Target, an RTX toxin-activating lysine-acyltransferase from Methylobrevis albus (possibly one domain of it): MAKKSIEPEFPSKDAIHLYGALSFLYFRSPRHRDWPFHAIRRVIQPPIDLQQVKIFYQDGIPRGAVTWGLLGEDAERRVMANQMLEPAQWRSGKSFWLMDVLAPYEQGSAVQIIRWVKKNLPDSIDRFRFARIGADGAPKRIVESRRLRGASWGARVLSDLA

Starting binder, an 81-residue minibinder: SILSEENLKKAEELAELYKEDRKQGYFSRDIVEEGIKIFGSLGEYFEFLKSKLTPEEAKDFLKSLEIFYDPDEIKALFKPR

The two are predicted to dock like this:
């Protein structure tokens, strides 16, 4: 079930904090550090407004994050075509996608974030998708991860993006 | 390295789970990680796994690692402890 959207002109203190925490992490992401701020806004604002974000802290400091979307068919096509989503598309359907996993500090931290996702997905969601990012910062393939045996998960390639 | 009887049994069970997952078209990172824990490295686990797979399945295992790992990570995981 999708959480209630935040009122855009009356954000809570927690919502304001999320802008800072996510921006802090995106600025340290090698893929995103040279993005213009309006591009960063497009990946930060929708998940914050929809409460589709989790920040991972170490000693009170943001060290990792994950954002997700619930995508309809048009939104999935845009992600597969390496196009940015419009804000409303982040909650446009039932397909669970990890939009970004940010772990700029330790090798292996992204794995722990994915484990958190697997443990915290509602039982009604038995798979999620994401774009695997290549060394040049562009998506190279679409991956689907699915429950196979209770808590066990497997993955497959849905599409190579060449 | 020489495995305990318990760890050898676990390794054989992992090989069967791997084959089962691949029949369904899936590759489990958890199985790889458990194999590394038992054997100490991806390289040692892969040598054991090759004894349970056809040559084609072994090539498929190596290619499937790219679902989760970049080339540099694969090289590092193959180094002995």
């Amino acid at each position: 079930m999708a959480k209630k959207s935040i009122e855009p002109e009356f954000p809570s203190k927690d919502a304001i904090h999320l802008y800072g925490a996510l921006s802090f992490l995106y600025f340290r992401s090698p893929r995103h550090r040279d993005w213009p701020f309006h591009a960063i806004r497009r990946v930060i604002q929708p998940p914050i407004d929809l409460q589709q974000v989790k920040i991972f802290y170490q000693d009170g400091i943001p060290r990792g994050a994950v954002t997700w979307g619930l995508l309809g068919e048009d939104a999935e096509r845009r992600v597969m075509a390496n196009q940015m989503l419009e804000p409303a598309q982040w909650r446009s359907g039932k397909s669970f996608w990890l939009m970004d996993v940010l772990a700029p500090y330790e090798q292996g931290s992204a794995v722990q974030i994915i484990r958190w996702v697997k443990k915290n997905l509602p039982d009604s969601i038995d798979r999620f998708r994401f774009a695997r990012i290549g060394a040049d910062g562009a998506p190279k393939r679409i991956v689907e991860s699915r429950r196979l045996r209770g808590a066990s998960w497997g993955a497959r390639v849905l599409s190579d993006l060449a | 390295s020489i495995l305990s009887e318990e760890n050898l049994k676990k390794a054989e069970e992992l090989a069967e789970l791997y084959k089962e997952d691949r029949k369904q078209g899936y590759f489990s990172r958890d199985i790889v990680e458990e194999g590394i824990k038992i054997f100490g490295s991806l390289g040692e686990y892969f040598e054991f796994l090759k004894s349970k797979l056809t040559p084609e399945e072994a090539k498929d295992f190596l290619k499937s690692l790219e679902i989760f790992y970049d080339p540099d990570e694969i090289k590092a995981l193959f180094k002995p402890r």

The site is a stretch of target strands rich in arginine (R132, R141, R149, R156) and nonpolar side chains (V143, L148, A155, V157), flanked by helical V111 and R115. The binder meets it with helices 1, 2 and 4 and the loop carrying Y26 and F27. All structures and outcomes here are model predictions, and none has been tested experimentally.

The first design makes I67W in helix 4, where the isoleucine rests against target V143 and V157 and hydrogen-bonds through its backbone to R132. Predicted binding is essentially unchanged, so the starting binder remains the incumbent. The tryptophan lies against target R141 and V157, and binder F68 picks up target R156 and V157. These gains may offset the lost V143 and R132 contacts.

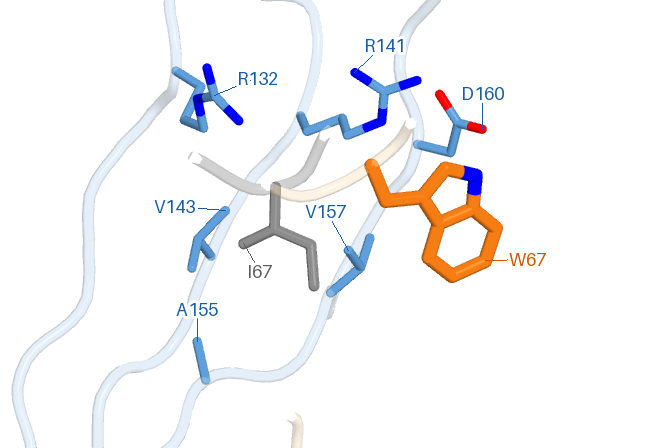
I67W near target R132, R141, V143 and V157, with the old side chain gray, the new one orange and target residues blue. In every panel, a dashed line is a polar contact in that particular model; only those that persist from model to model count as bonds in the text.

Design 2 tries L17E in helix 1, replacing a leucine that leans on target R149. Binding is predicted to stay about level, and the incumbent stands. The glutamate only grazes R149, so placing an acid near this arginine yields no salt bridge.

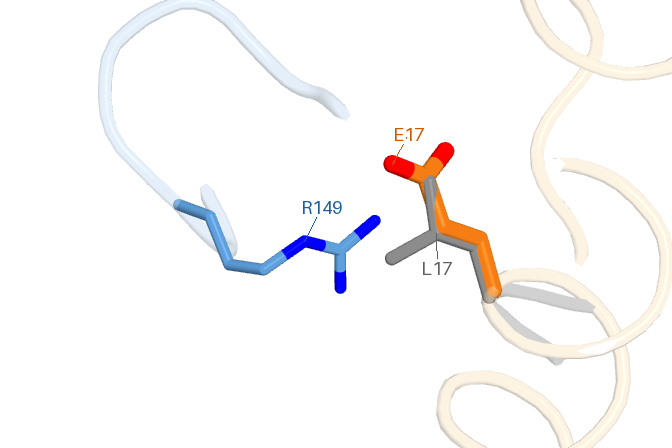
L17E beside target R149.

Design 3 combines Y26D, Y69K and E73H. Y26 hydrogen-bonds to target E144, R146 and R156 and lies across R146, L148, G154, A155 and R156. Y69 and E73 merely brush target R132 and Q107, respectively. The set is predicted to impair binding severely and is dropped. No reliable binding arrangement emerges. Losing the tyrosine's broad contact is the likeliest cause, though the changes are not separated.

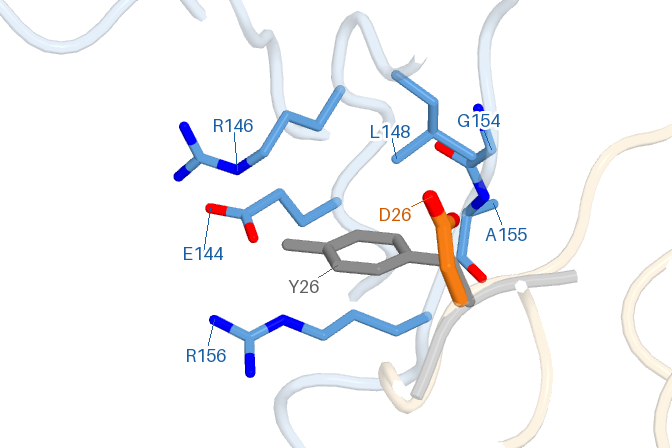
Y26D, overlaid on the earlier design's pose, with target E144, R146, L148 and R156.

Next come Y26W, E66F and F68M. Besides the loop tyrosine, these replace two helix 4 residues: E66, whose backbone bonds to target R132, and F68, which sits on target A155. Again the changes are predicted to impair binding heavily, and the incumbent stays. The binder has no well-defined placement, and with both the loop and helix 4 altered, either could be responsible.

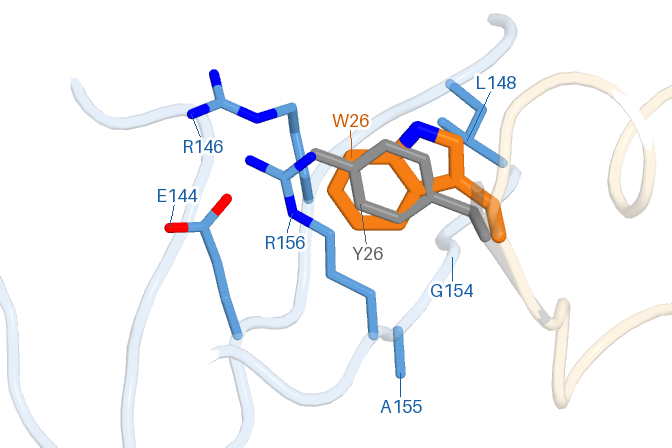
Y26W among target E144, R146, L148 and R156.

Design 5 makes D30F in helix 2, where the aspartate lightly touches target S152 and W153. This is predicted to improve binding, and the design becomes the incumbent. F30 holds no lasting contact with the target, while binder I67 gains one with target R156. The effect may be indirect, since the contacts at position 30 do not explain it.

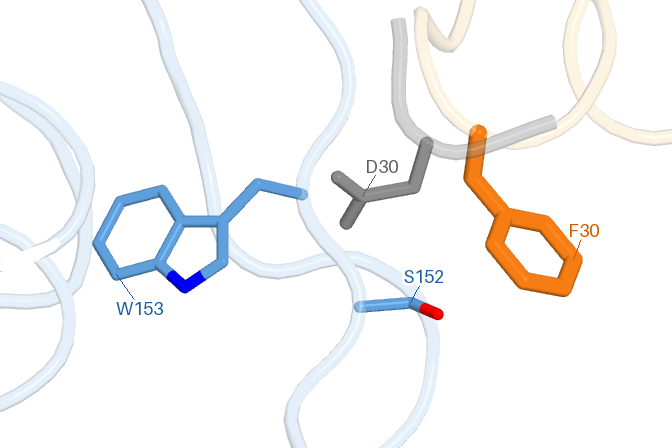
D30F near target S152 and W153.

Design 6 pairs E66R with Y69W. In the incumbent, E66 forms a salt bridge with target R141, and Y69 skims target R132. The pair is predicted to improve binding, and both changes carry forward. R66 makes a salt bridge to target D160 and backbone hydrogen bonds to R132 and R141, which plausibly outweigh the positive charge it brings close to R141. W69 remains marginal. The contacts point to R66, but it is not tried alone.

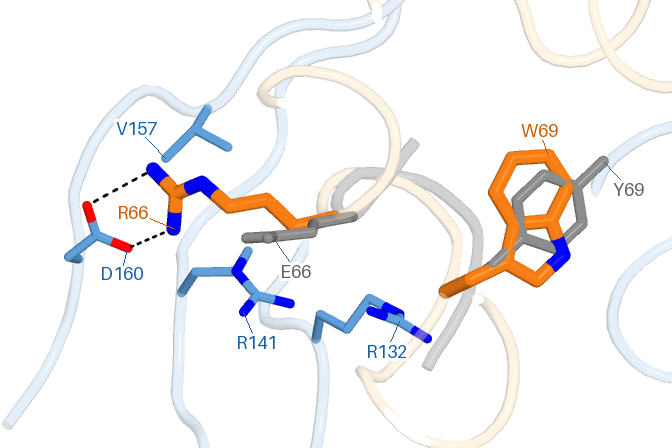
E66R and Y69W with target R132, R141, V157 and D160.

Design 7 introduces Y26V, R29H and F68K. Y26 spans its patch around target L148, R29 grazes target V111, and F68 covers target A155 while bonding through its backbone to R132. Together they are predicted to impair binding sharply, and they are discarded. The model cannot place the binder with confidence. Valine may cover too little surface, and lysine may suit the nonpolar spot at A155 poorly.

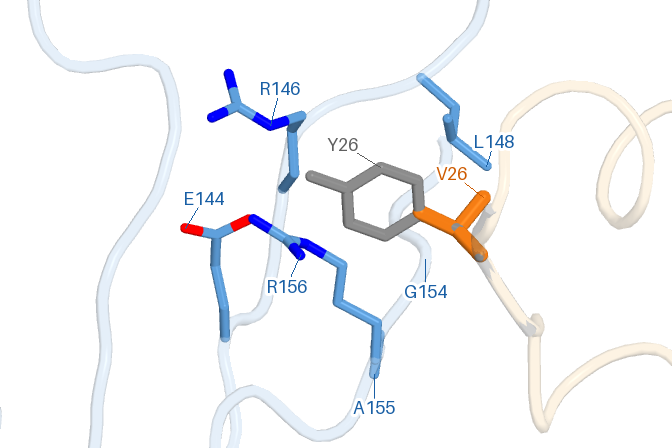
Y26V with target R146, L148, A155 and R156.

Design 8 makes R66K alone, exchanging the arginine that links target D160, R132 and R141. The swap is predicted to impair binding, so R66 stays. Lysine keeps the D160 salt bridge and the backbone bond to R132 but loses the bond to R141. Positive charge alone seems insufficient, and arginine's longer reach and flat head may seat this part of the helix better.

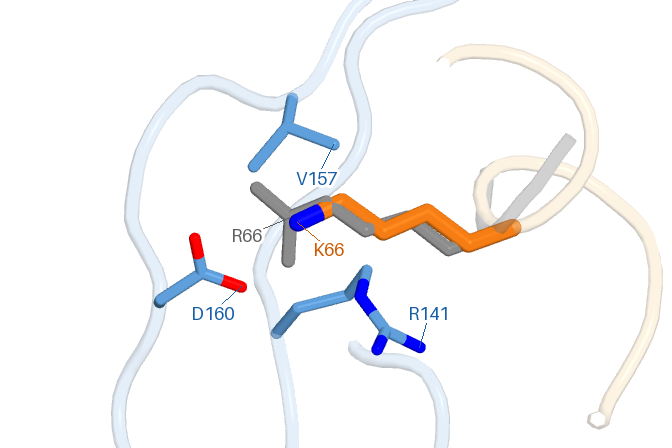
R66K among target R141, V157 and D160.

Design 9 joins R66K, at that same junction, to D21H. In helix 1, D21 contacts target L148 and forms a salt bridge with R149. This combination is predicted to impair binding and is set aside. H21 keeps L148 and hydrogen-bonds to target S152, but the R149 bridge is gone, and K66 no longer pairs with D160. Binder L17 also loses target R149, and F68 loses its bond to R132. Since R66K is unfavorable by itself, the share due to D21H is unclear.

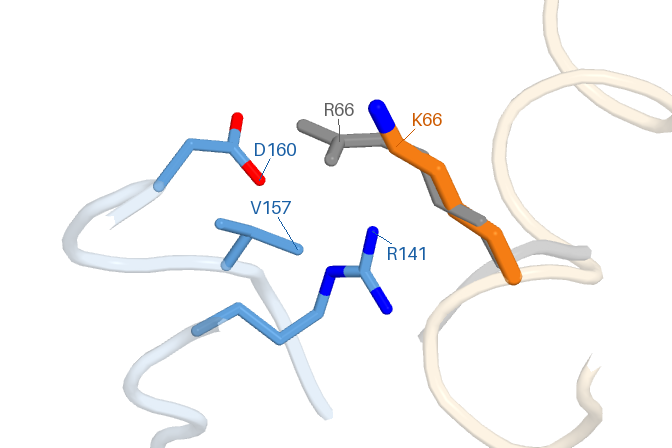
R66K, here accompanying D21H, with target R141, V157 and D160.

Design 10 makes Y26S, replacing the ring that lies over target L148, G154, A155 and R156. On its own, this is predicted to impair binding greatly, and the incumbent holds. No dependable complex is obtained. Serine retains a hydroxyl but is probably too short to cover the patch or reach the tyrosine's partners.

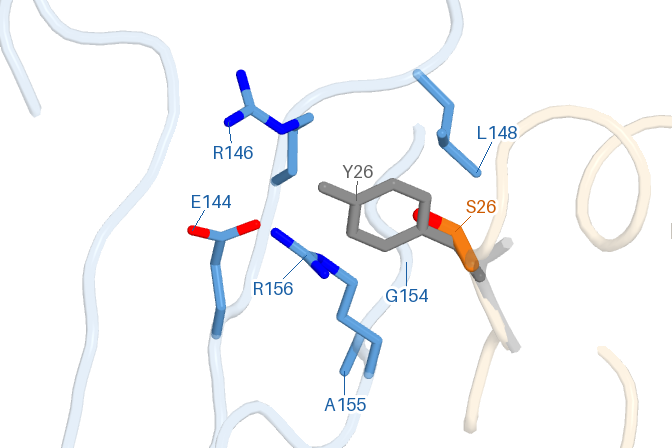
Y26S with target E144, R146, L148 and R156.

In design 11, L17W replaces the leucine against target R149, and E33H replaces a helix 2 glutamate now in slight contact with target R115. The two are predicted to impair binding, and neither is kept. W17 only brushes R149 and S152, and H33 has no persistent partner. Looser packing or the loss of an acid near R115 could account for it.

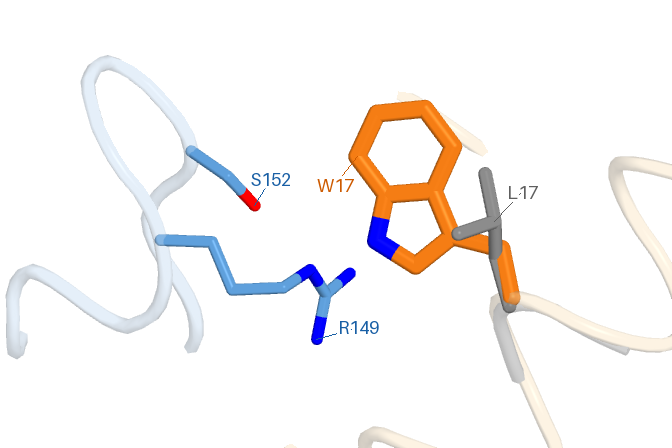
L17W near target R149 and S152.

Design 12 makes Q24I, G25Y and I67W. Q24 grazes target L148, G25 grazes A155 and R156, and I67 nestles against V143, A155 and R156. The trio is predicted to impair binding, leaving the incumbent in place. The binder docks differently: Y25 meets target K94 and I125, while W67 lies among target W68, W116, V117, N120 and L121 and bonds to the N120 backbone. Because I67W was neutral in the starting binder, crowding at the former glycine is a plausible but unproven cause.

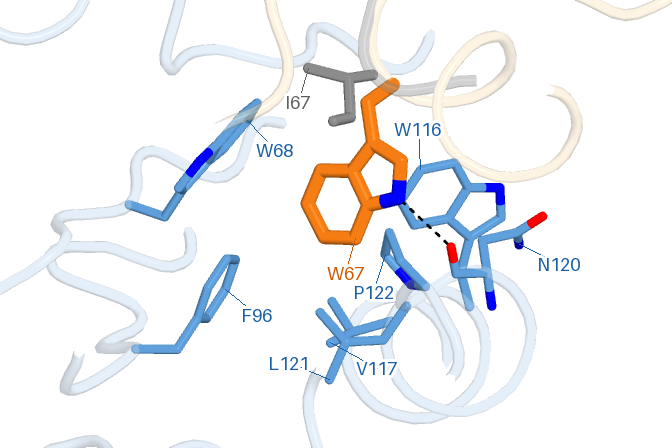
I67W, with the old binder overlaid on the new pose, among target W68, W116, V117, N120 and L121.

Design 13 brings F27Y, F30D and Y45F. F27 shares a backbone-to-backbone hydrogen bond with target A155, whereas F30 and helix 3's Y45 have no consistent target contact. The set is predicted to improve binding and becomes the incumbent. Y27 preserves the backbone bond, F45 stays off the target, and the restored D30 lightly touches target R115. These contacts explain little. Position 30 has now changed in both directions in favored designs, so its preference may depend on context.

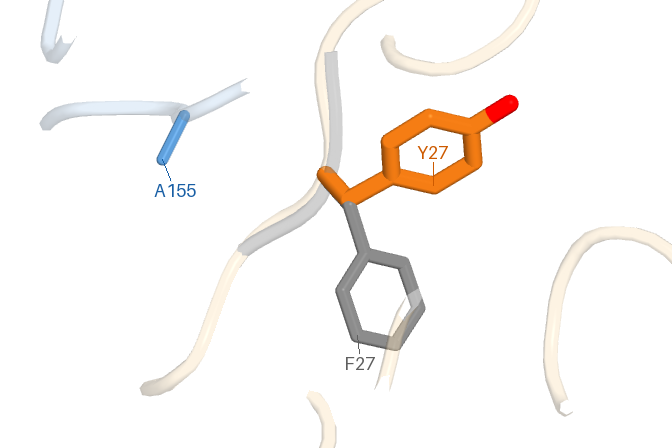
F27Y beside target A155.

Design 14 makes Y26W alone, enlarging the ring that hydrogen-bonds to target E144, R146 and R156. It is predicted to impair binding markedly and is not adopted. Tryptophan covers the patch but makes none of those bonds. Elsewhere, D21 loses target L148, R66 its bridge to D160, and I67 its contact with A155. The bulkier ring probably nudges the binder out of register.

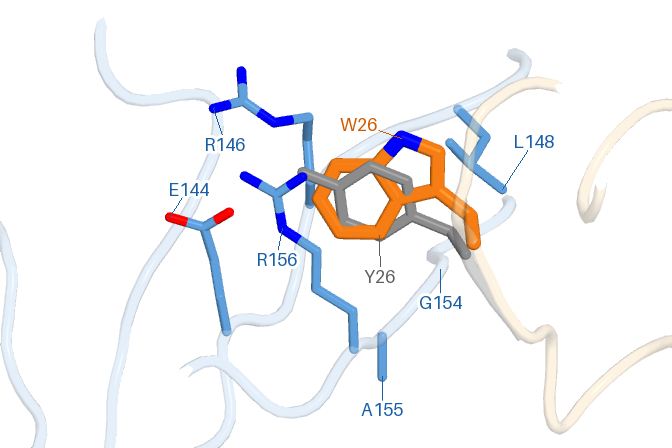
Y26W against target E144, R146, L148, A155 and R156.

Design 15 combines Y26L, Y27L and K75A. Y26 has its usual polar and nonpolar contacts, Y27 bonds to the backbone of target A155, and K75 in helix 5 has no regular partner. These changes are predicted to improve binding, and all are kept. L26 covers target L148, G154, A155 and R156 without the tyrosine's hydrogen bonds, L27 retains the backbone bond, and R66 gains contact with target V157. No single change can be credited, but a well-fitting nonpolar side chain appears sufficient at position 26 in this setting.

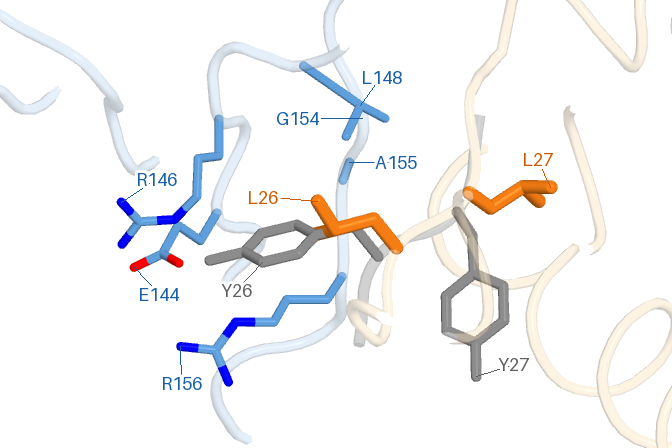
Y26L and Y27L with target L148, G154, A155 and R156.

Design 15 is the best overall, with a confidently modelled interface and much better predicted binding than the start. Its net changes are Y26L, F27L, Y45F, E66R, Y69W and K75A.

Final binder: SILSEENLKKAEELAELYKEDRKQGLLSRDIVEEGIKIFGSLGEFFEFLKSKLTPEEAKDFLKSLRIFWDPDEIAALFKPR

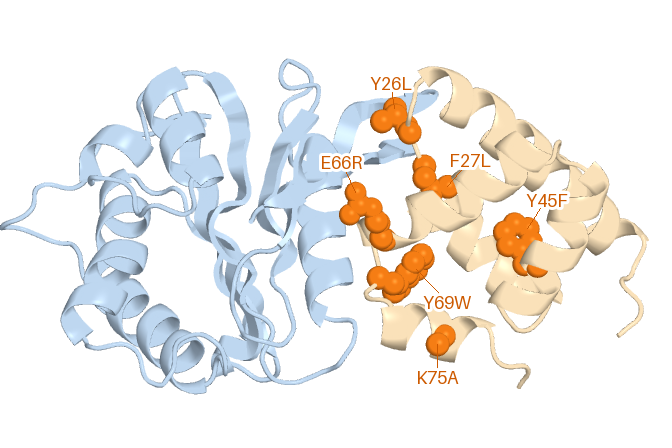
The final complex, with the target pale blue, the binder pale orange and side chains that differ from the start as orange spheres.

The predictions favor a binder that covers the target's L148 and G154–R156 patch from position 26, using tyrosine or, with the accompanying changes, leucine. Position 27 supplies a backbone bond to target A155, which phenylalanine, tyrosine and leucine all maintain. In helix 4, arginine is preferred over lysine at 66, opposite target D160, with nonpolar I67 and F68 over target V143 and A155. Around the rim, the favored design leans L17 on target R149 and R29 on V111, and pairs acids with target bases: D21 with R149, D30 and E33 with R115, and D70 with R132 and K140. These rim contacts are less individually established. The predictions argue most clearly against serine or tryptophan at 26 and, from combined changes only, against aspartate or valine there and added bulk at 25.